# Design review: a minibinder against an IclR family regulator domain

The surface under review combined an exposed β-strand edge, a neighbouring helix and a pair of leucines at the end of the chain. It belonged to the IclR family transcriptional regulator C-terminal domain-containing protein from Rhodococcus opacus, and its partner was an 80-residue minibinder.

Target sequence: MVQIERMDSHQAVRTFIKVGSTWQLPHTSGGMAIMARLPDDEVDRILSNPIQQLTPQTDTDPESIRMKIEEIRRVGYAVNVNQNRMGVCAVGAAVLGEGGCPVGGIGISMPETRFDEHRVPWWGKQVSDTAANVSSLL

Starting binder: MIKVDKATIDGNTVKLTISNDDGDTVEHELALGDADTEFRVEDVKELSDDDDGDLVYRLEFTPPDSDDPFTLTIEFRARR

Structure prediction before any mutation:
């Protein structure tokens, strides 16, 4: 499986809807973390496009996604369960460039059988700290 | 631009050396699991989207008791 996320502030948003792409920002934890760092009007524009249902559990409801974005803004990391492929769970954080603009994402994915909800804050800290260190170089 | 200069694994901890275009570097450690689980770095690959030249690093780590690797993806903007 290829997990390529296209991540400049302007380019990542536009490329997200690229024809033939199998991935949209909400489908990955890195993508959700990026959306959480975007202004609300950018988030609204992204969510005005229908979200492709890649699995039975894919969240395609814009209001549900906005609620998740508010949580990600509060805790600093995103959690995706079965959103792009059944049996895959991930935790992700945004890499920020100049002006706090998201320019990329960092994610750890794992099989659902290894996903322990009690460890999520620990995974969240791992990816958040990594993203912060990468961001410090920008 | 960000570049992963080196990725090594010691037990369950990945050590990354990451740099920018100005020569500034940072070392970062990331734990992948329980302390007594050993991992190997099977592949460090720079991936790019042919259309835009985006640079994506993917690191895969396989615990010895599993076929399912952990995937660390570092992705940032590449310029054409």
């Amino acid at each position: 499986m290829v997990q390529i996320e296209r991540m400049d502030s302007h380019q990542a948003v536009r490329t997200f809807i690229k024809v033939g792409s199998t991935w949209q920002l909400p489908h990955t934890s890195g993508g959700m973390a990026i959306m959480a760092r975007l202004p609300d009007d950018e988030v609204d524009r992204i969510l005005s496009n229908p979200i492709q249902q890649l699995t039975p559990q894919t969240d395609t409801d814009p209001e549900s996604i906005r609620m998740k974005i508010e949580e990600i803004r509060r805790v600093g990391y995103a959690v995706n369960v079965n959103q792009n492929r059944m049996g895959v769970c991930a935790v992700g954080a945004a890499v920020l460039g100049e002006g706090g603009c998201p320019v990329g994402g960092i994610g750890i994915s794992m099989p659902e059988t290894r996903f322990d909800e009690h460890r999520v804050p620990w995974w969240g800290k791992q990816v958040s700290d990594t993203a912060a260190n990468v961001s410090s170089l920008l | 631009m960000i570049k992963v200069d080196k990725a090594t694994i010691d037990g369950n901890t990945v050590k990354l050396t990451i740099s920018n275009d100005d020569g500034d570097t940072v070392e970062h450690e990331l734990a992948l699991g329980d302390a007594d689980t050993e991992f190997r770095v099977e592949d460090v690959k720079e991936l790019s989207d042919d259309d835009d030249g985006d640079l994506v690093y993917r690191l895969e780590f396989t615990p010895p008791d599993s076929d399912d690797p952990f995937t660390l993806t570092i992705e940032f903007r590449a310029r054409r």

In the starting design, the binder's sixth strand formed backbone hydrogen bonds with target Gly105, Gly107 and Ser109. Its third strand lay along the target helix from Trp122 to Asn133, while binder Ile2, Ile18 and Val26 gathered around target Leu137. Acidic binder loops reached target Arg6, Arg114 and Arg119.

All structures and binding effects described here came from computation, not measurement. Each variant was made from the baseline, the best design up to that point, and compared with it.

## The C-terminal leucines and the strand edge

The first variant changed binder Val26 to Ala and Asp49 to Glu, and it was inferior by the score. Val26 had rested against target Asn133 and Leu137, whereas Asp49 had only grazed target Lys18. The variant could not be placed reliably on the target, so its contacts were unknown. Losing two methyl groups beside Leu137 was a plausible cost, although neither substitution was tested alone.

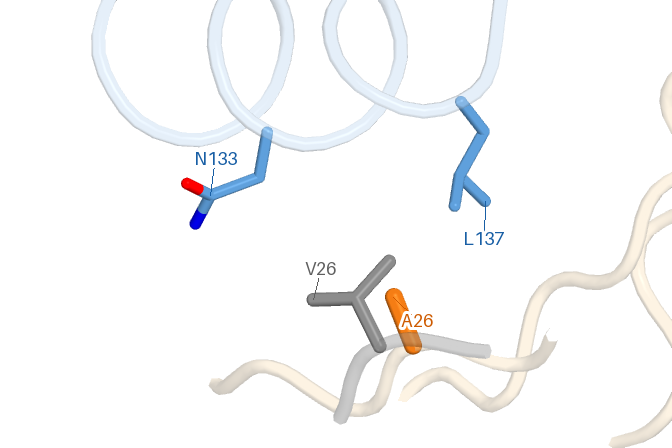
Binder Val26 to Ala is shown beside target Asn133 and Leu137, with the old side chain gray, the new one orange and target residues blue. Here and below, any dashes link polar atoms that lie close in one sampled model; the description keeps to bonds found in a majority of the models.

For Asn20 to Tyr with Leu72 to Val, the predicted effect was strongly negative. Binder Asn20, in the second strand, had touched target Leu137 and hydrogen-bonded to its backbone. Binder Leu72 had made only light contact with target Ile106, Gly107 and Ile108. No dependable complex emerged. Tyrosine may have been too large to reproduce the amide's bond, and valine may have left a gap beside the paired strands.

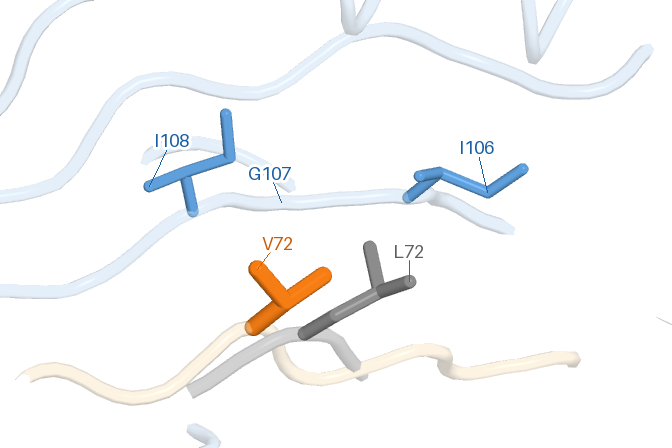
Binder Leu72 to Val is shown with target Ile106, Gly107 and Ile108.

A variant combining Leu30 to Thr, Ala31 to Tyr, Asp68 to Trp and Glu75 to Lys was inferior by the score. In the baseline, binder Leu30 lay against target Ile108 and Thr130, Ala31 against target Trp122, and Asp68 against target Pro111, while Glu75 paired with the backbone of target Gly105. The variant's placement was uncertain. Reduced hydrophobic contact, crowding by the new rings or the charge reversal could each have contributed.

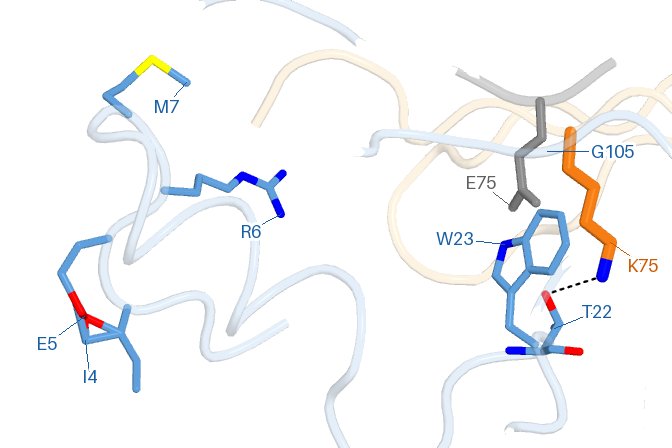
Binder Glu75 to Lys appears among target residues including Arg6, Trp23 and Gly105.

Val26 to Ile, made alone, was superior by the score and became the baseline. This third-strand position still contacted target Asn133 and Leu137, but the binder shifted, bringing its Phe76 against target Val95 and ending the packing of its Asn20 against Leu137. Isoleucine keeps the β-branching that suits a strand and adds one carbon. The gain probably came from a fuller fit at this patch, the accompanying shift, or both.

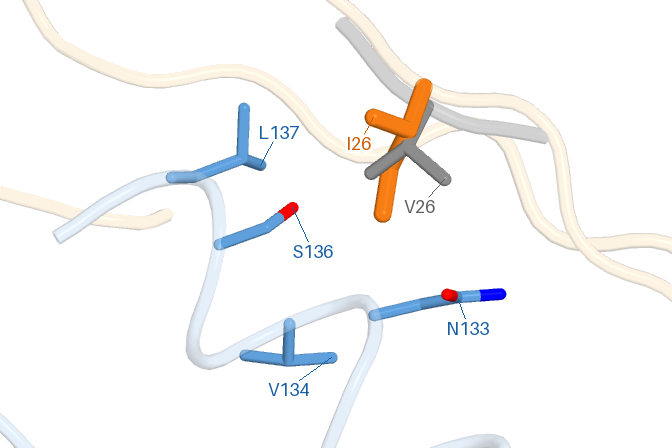
Binder Val26 to Ile is shown with target Asn133, Val134, Ser136 and Leu137, with the old binder laid onto the new pose.

## The helix face and the outlying positions

Changing Ile18 to Leu and Leu30 to His had a large negative predicted effect. Binder Ile18 had contacted target Leu137, and binder Leu30 had sat between target Ile108 and Gln126, where strand meets helix. The model gave no trustworthy arrangement for the variant. A polar ring may have suited that junction poorly, though altered branching at position 18 could also have mattered.

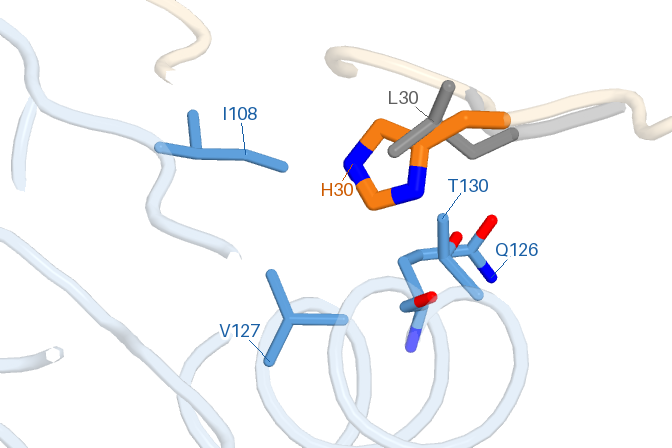
Binder Leu30 to His is shown near target Ile108, Gln126 and Thr130, with the variant laid onto the earlier design's pose.

With Leu32 to Phe and Ile74 to Thr, the design was far inferior by the score. Binder Leu32 had leaned on target Ile108 and hydrogen-bonded through its backbone to target Trp123, and binder Ile74 had covered target Ile106. Both substitutions therefore altered aliphatic contacts with the target strand, one adding bulk and the other polarity. Either might have explained why no reliable pose was found.

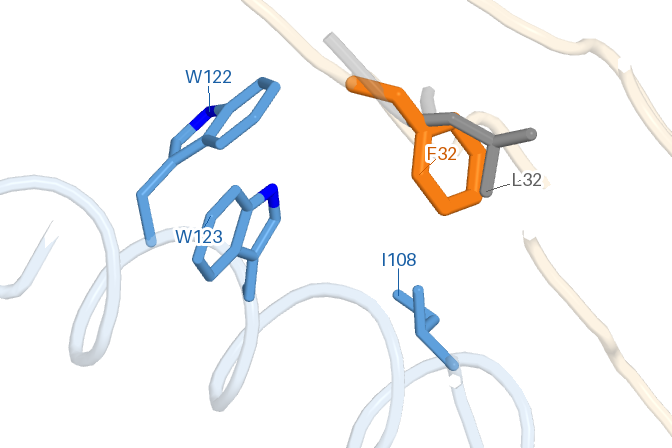
Binder Leu32 to Phe is shown with target Ile108, Trp122 and Trp123.

Asp54 to Asn with Arg77 to Gln was about level by the score, and neither substitution was kept. Binder position 54 went from no persistent contact to brushing target Gly20. As the pose shifted, binder position 77 exchanged packing against target Trp23 for packing against Val103 and retained its backbone bond to Val103. This suggested that the arginine's charge was dispensable.

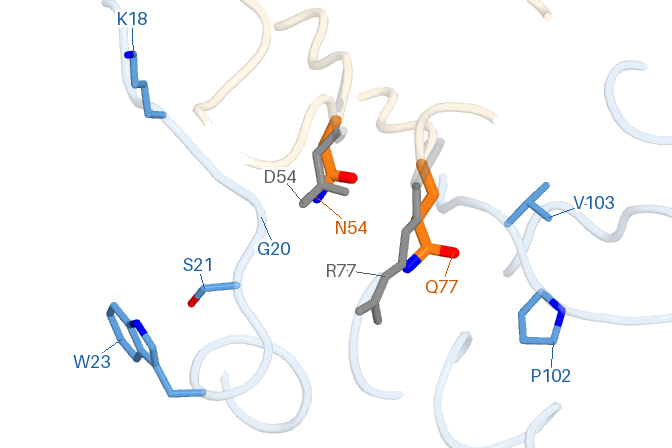
Binder Arg77 to Gln and Asp54 to Asn appear with target residues including Gly20, Trp23 and Val103.

The predicted effect of Val14 to Thr with Asp52 to Glu was strongly negative. Neither binder position held a steady target contact in the baseline or the variant, yet the binder adopted a different pose. Direct contacts did not explain this result.

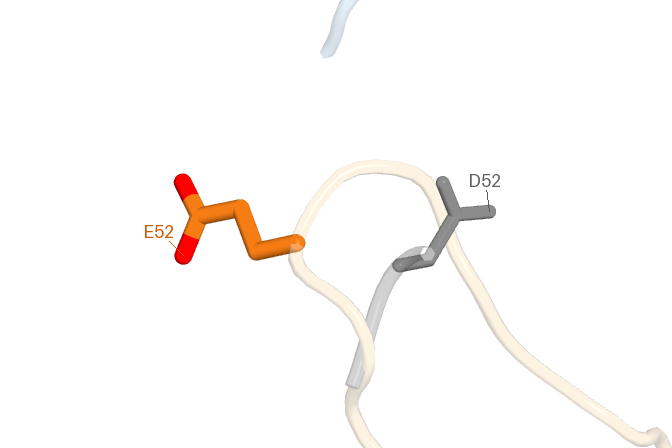
Binder Asp52 to Glu is shown with the old binder laid onto the new pose and no target residue close enough to draw.

Leu16 to His, Leu30 to Asn, Glu38 to Gln and Asp54 to Met together were far inferior by the score. Of these binder residues, only Leu30 had been firmly engaged, with target Ile108 and Gln126, while Leu16 had just reached target Thr130. The variant had no well-defined position on the target. Making two strand leucines polar may have disturbed the interface, the binder's own core, or both.

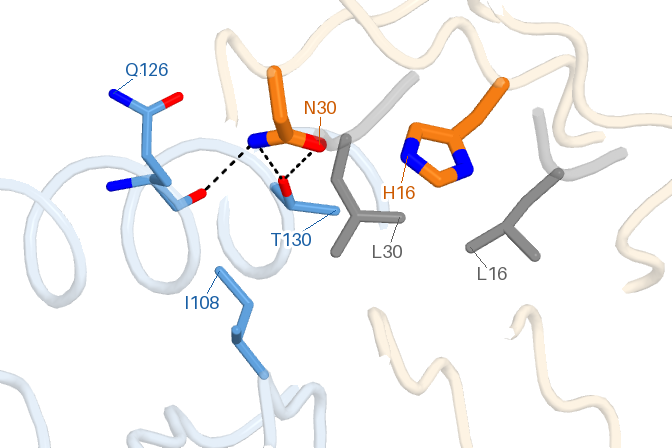
Binder Leu30 to Asn and Leu16 to His are shown with target Ile108, Gln126 and Thr130.

## The arginine patch and the strand–helix junction

Gly33 to Glu with Glu75 to Asp was far superior by the score, and both entered the baseline. Binder Gly33 had only skimmed target Arg119 and Trp122, whereas the new glutamate formed a salt bridge with target Arg114. Binder Asp75 preserved the backbone bond to target Gly105 with a shorter side chain.

The pose also shifted, and the binder engaged the target's N-terminus. Binder Ala7 and Ile9 made backbone hydrogen bonds with target Ile4 and Val2, and binder Thr8 met target Gln3. The charge pair and the added backbone pairing were both plausible sources of the gain, which could not be assigned to either substitution.

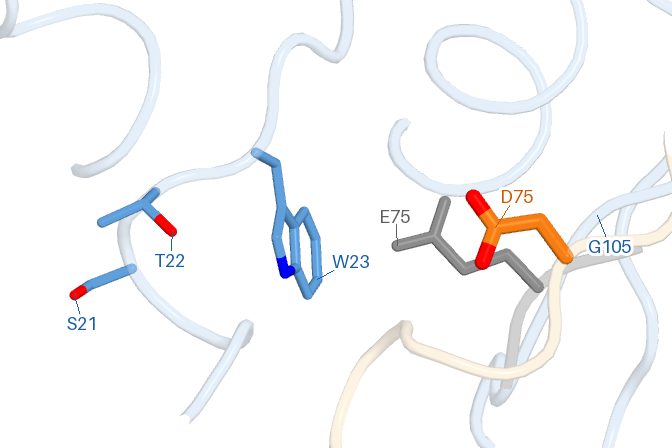
Binder Glu75 to Asp is shown with target Ser21, Thr22, Trp23 and Gly105.

On its own, Leu30 to Gln had a strongly negative predicted effect. The binder leucine had contacted target Ile108, Gln126 and Thr130. Glutamine stayed against Gln126 and hydrogen-bonded to Thr130 but lost Ile108. The binder moved and gave up its pairing with the target's N-terminus, gaining contacts with target Arg119 and Trp23 instead. A hydrogen bond apparently could not replace nonpolar packing here, which agreed with the earlier variants carrying threonine, histidine or asparagine.

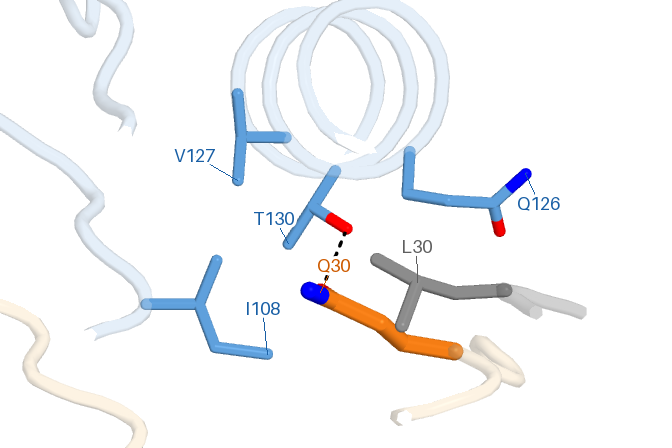
Binder Leu30 to Gln is shown with target Ile108, Gln126, Val127 and Thr130.

Pairing Leu16 to Asp with Leu32 to Phe produced a variant far inferior by the score. Binder Leu16 had been at the fringe of target Thr130, and binder Leu32 had rested on target Ile108. No credible complex was obtained. Phe32 had now appeared in two poor variants, but never alone, and a charge at position 16 might have unsettled the binder's second strand by itself.

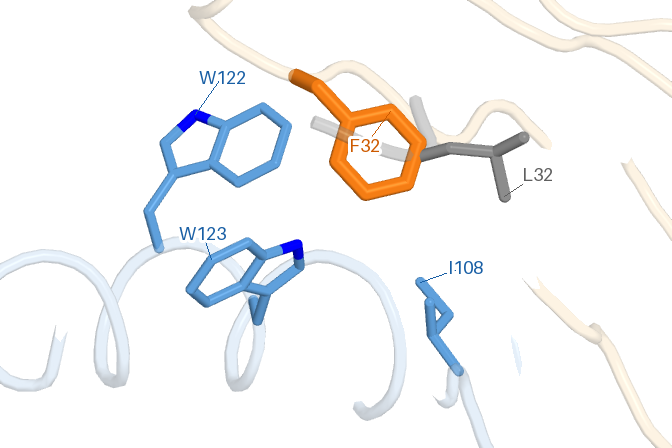
Binder Leu32 to Phe appears near target Ile108, Trp122 and Trp123, with the variant laid onto the earlier design's pose.

For Asp52 to Thr with Pro63 to Asp, the predicted effect was positive, and both were carried forward. Binder Pro63 had simply lain against target Arg114, while aspartate formed a salt bridge with it. Binder position 52 lost its salt bridge to target Lys18 and had no steady partner afterwards. Elsewhere, binder Asp49 gained contact with target Ile17, and binder Thr37 lost a hydrogen bond to Arg114. Another carboxylate at that arginine may have outweighed the losses, though it was not tested separately.

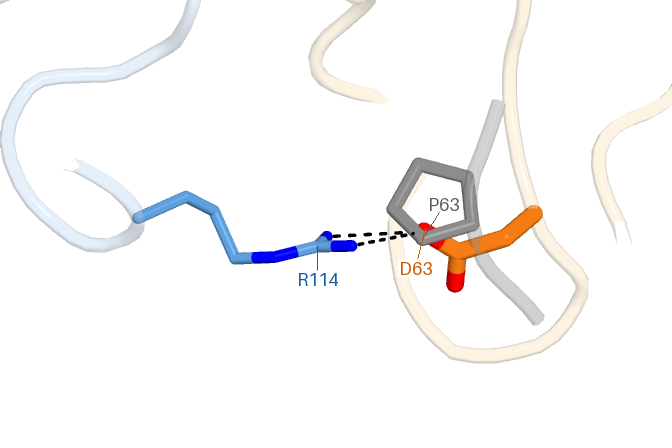
Binder Pro63 to Asp is shown beside target Arg114.

## The end of the paired strand and the length of the helix

The variant carrying Ile2 to Leu, Asp34 to Pro, Phe70 to Val and Arg77 to Phe was superior by the score and became the baseline. Binder Phe77 kept the backbone bond to target Val103 and set its ring among target Phe16, Ile34, Pro102, Val103 and Gly104, a largely nonpolar site suited to an aromatic group. Binder Pro34 gave up the salt bridge to target Arg119 but still touched Arg119 and Trp122, and also reached Trp123.

Binder Leu2 covered target Leu137 and Leu138 as isoleucine had. Binder Val70 only brushed target Met110, Pro111 and Arg114, where phenylalanine had made fuller contact. Elsewhere, binder Ile18, His28 and Phe39 gained packing, while Ala7, Leu32 and Asp49 lost some. Phe77 offered the most visible explanation, but the four contributions could not be separated.

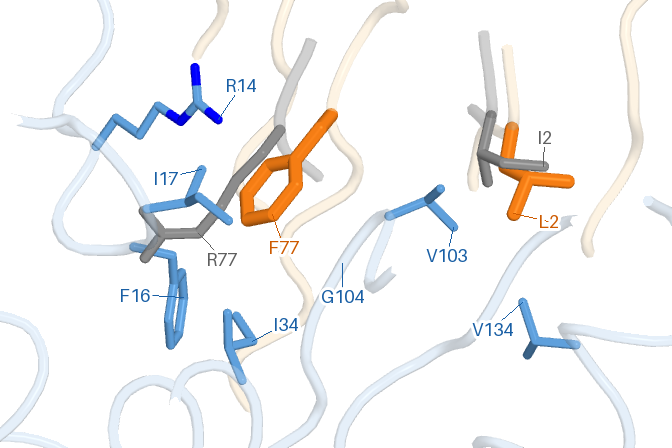
Binder Arg77 to Phe and Ile2 to Leu appear with target residues including Phe16, Ile34, Val103 and Val134.

Pro34 to Ile with Asp75 to Glu had a large negative predicted effect. The binder's new isoleucine contacted target Arg114 and Trp123, leaving Arg119 and Trp122. Binder Glu75 kept its backbone bond but moved from target Phe16 to Trp23, where it added a hydrogen bond. Binder Leu30 lost target Ile108, and binder Glu33 and Phe39 lost target Arg114, with Glu33 turning to Arg119. Proline may have held the loop in a useful shape, or the shorter acid may have fitted position 75 better.

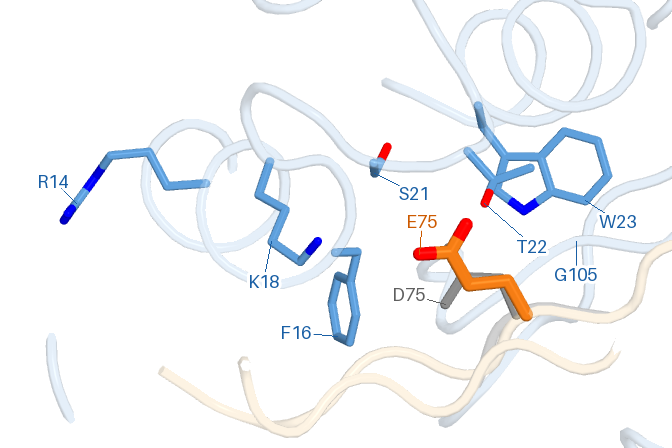
Binder Asp75 to Glu is shown among target residues including Phe16, Trp23 and Gly105.

The single substitution Ile18 to Glu was far inferior by the score. This second-strand binder residue had nestled against target Val134 and Leu137, and the variant could not be positioned with confidence. The likely cause was the cost of burying a carboxylate among hydrophobic side chains.

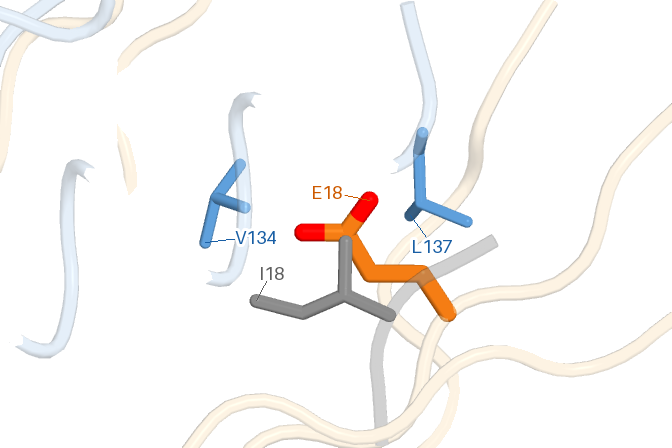
Binder Ile18 to Glu is shown with target Val134 and Leu137, with the variant laid onto the earlier design's pose.

When Ala31 to Met, Leu32 to Glu, Glu33 to Tyr and Asp54 to Asn were combined, the predicted effect was strongly negative. Binder Met31 reached target Ile108 but lost alanine's contact with Trp122 and its backbone bond to Gln126. Binder Glu32 no longer bonded to target Trp123, Tyr33 could not supply the salt bridge to target Arg114, and Asn54 only grazed target Thr15. In the shifted pose, binder Pro34 and Phe39 also lost contacts. Replacing three consecutive residues probably unseated this segment from the helix.

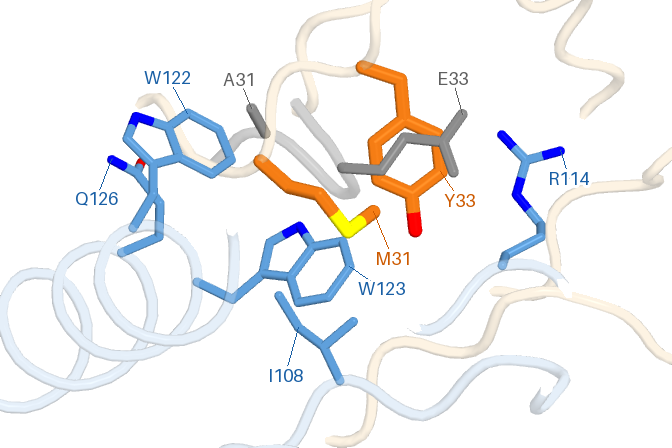
Binder Ala31 to Met and Glu33 to Tyr are shown with target Ile108, Arg114, Trp122, Trp123 and Gln126.

## The whole interface

The best design was far superior to the start by the score, and its interface was predicted with confidence. It carried Ile2 to Leu, Val26 to Ile, Gly33 to Glu, Asp34 to Pro, Asp52 to Thr, Pro63 to Asp, Phe70 to Val, Glu75 to Asp and Arg77 to Phe.

Final binder: MLKVDKATIDGNTVKLTISNDDGDTIEHELALEPADTEFRVEDVKELSDDDTGDLVYRLEFTDPDSDDPVTLTIDFFARR

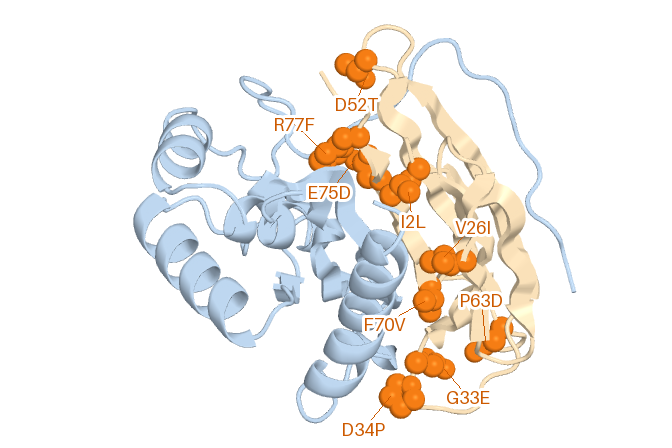
The whole final complex is shown with the target pale blue, the binder pale orange and the side chains that differ from the start as orange spheres.

The predictions most clearly favored aliphatic side chains at three binder positions, each tested by a single substitution. These were Ile18 and Ile26 against target Val134 and Leu137, and Leu30 between target Ile108 and the helix. Around them, binder residues 71, 73, 75 and 77 paired their backbones with the target strand, while binder Asn20 and His28 hydrogen-bonded to the target's tail and helix.

On the less direct evidence of combined substitutions, the predictions favored acids at binder positions 33 and 63 facing target Arg114, an aromatic ring at 77 beside target Phe16, and the short aspartate at 75. They also favored Ala31, Leu32 and Pro34 where the binder passed target Trp122 and Trp123.

The changes to avoid for predicted binding were, above all, a polar residue at binder position 30 and an acid at 18. More tentatively, the predictions disfavored polar replacements at 16 and 74, a smaller side chain at 26, and added bulk at 20, 31 or 32.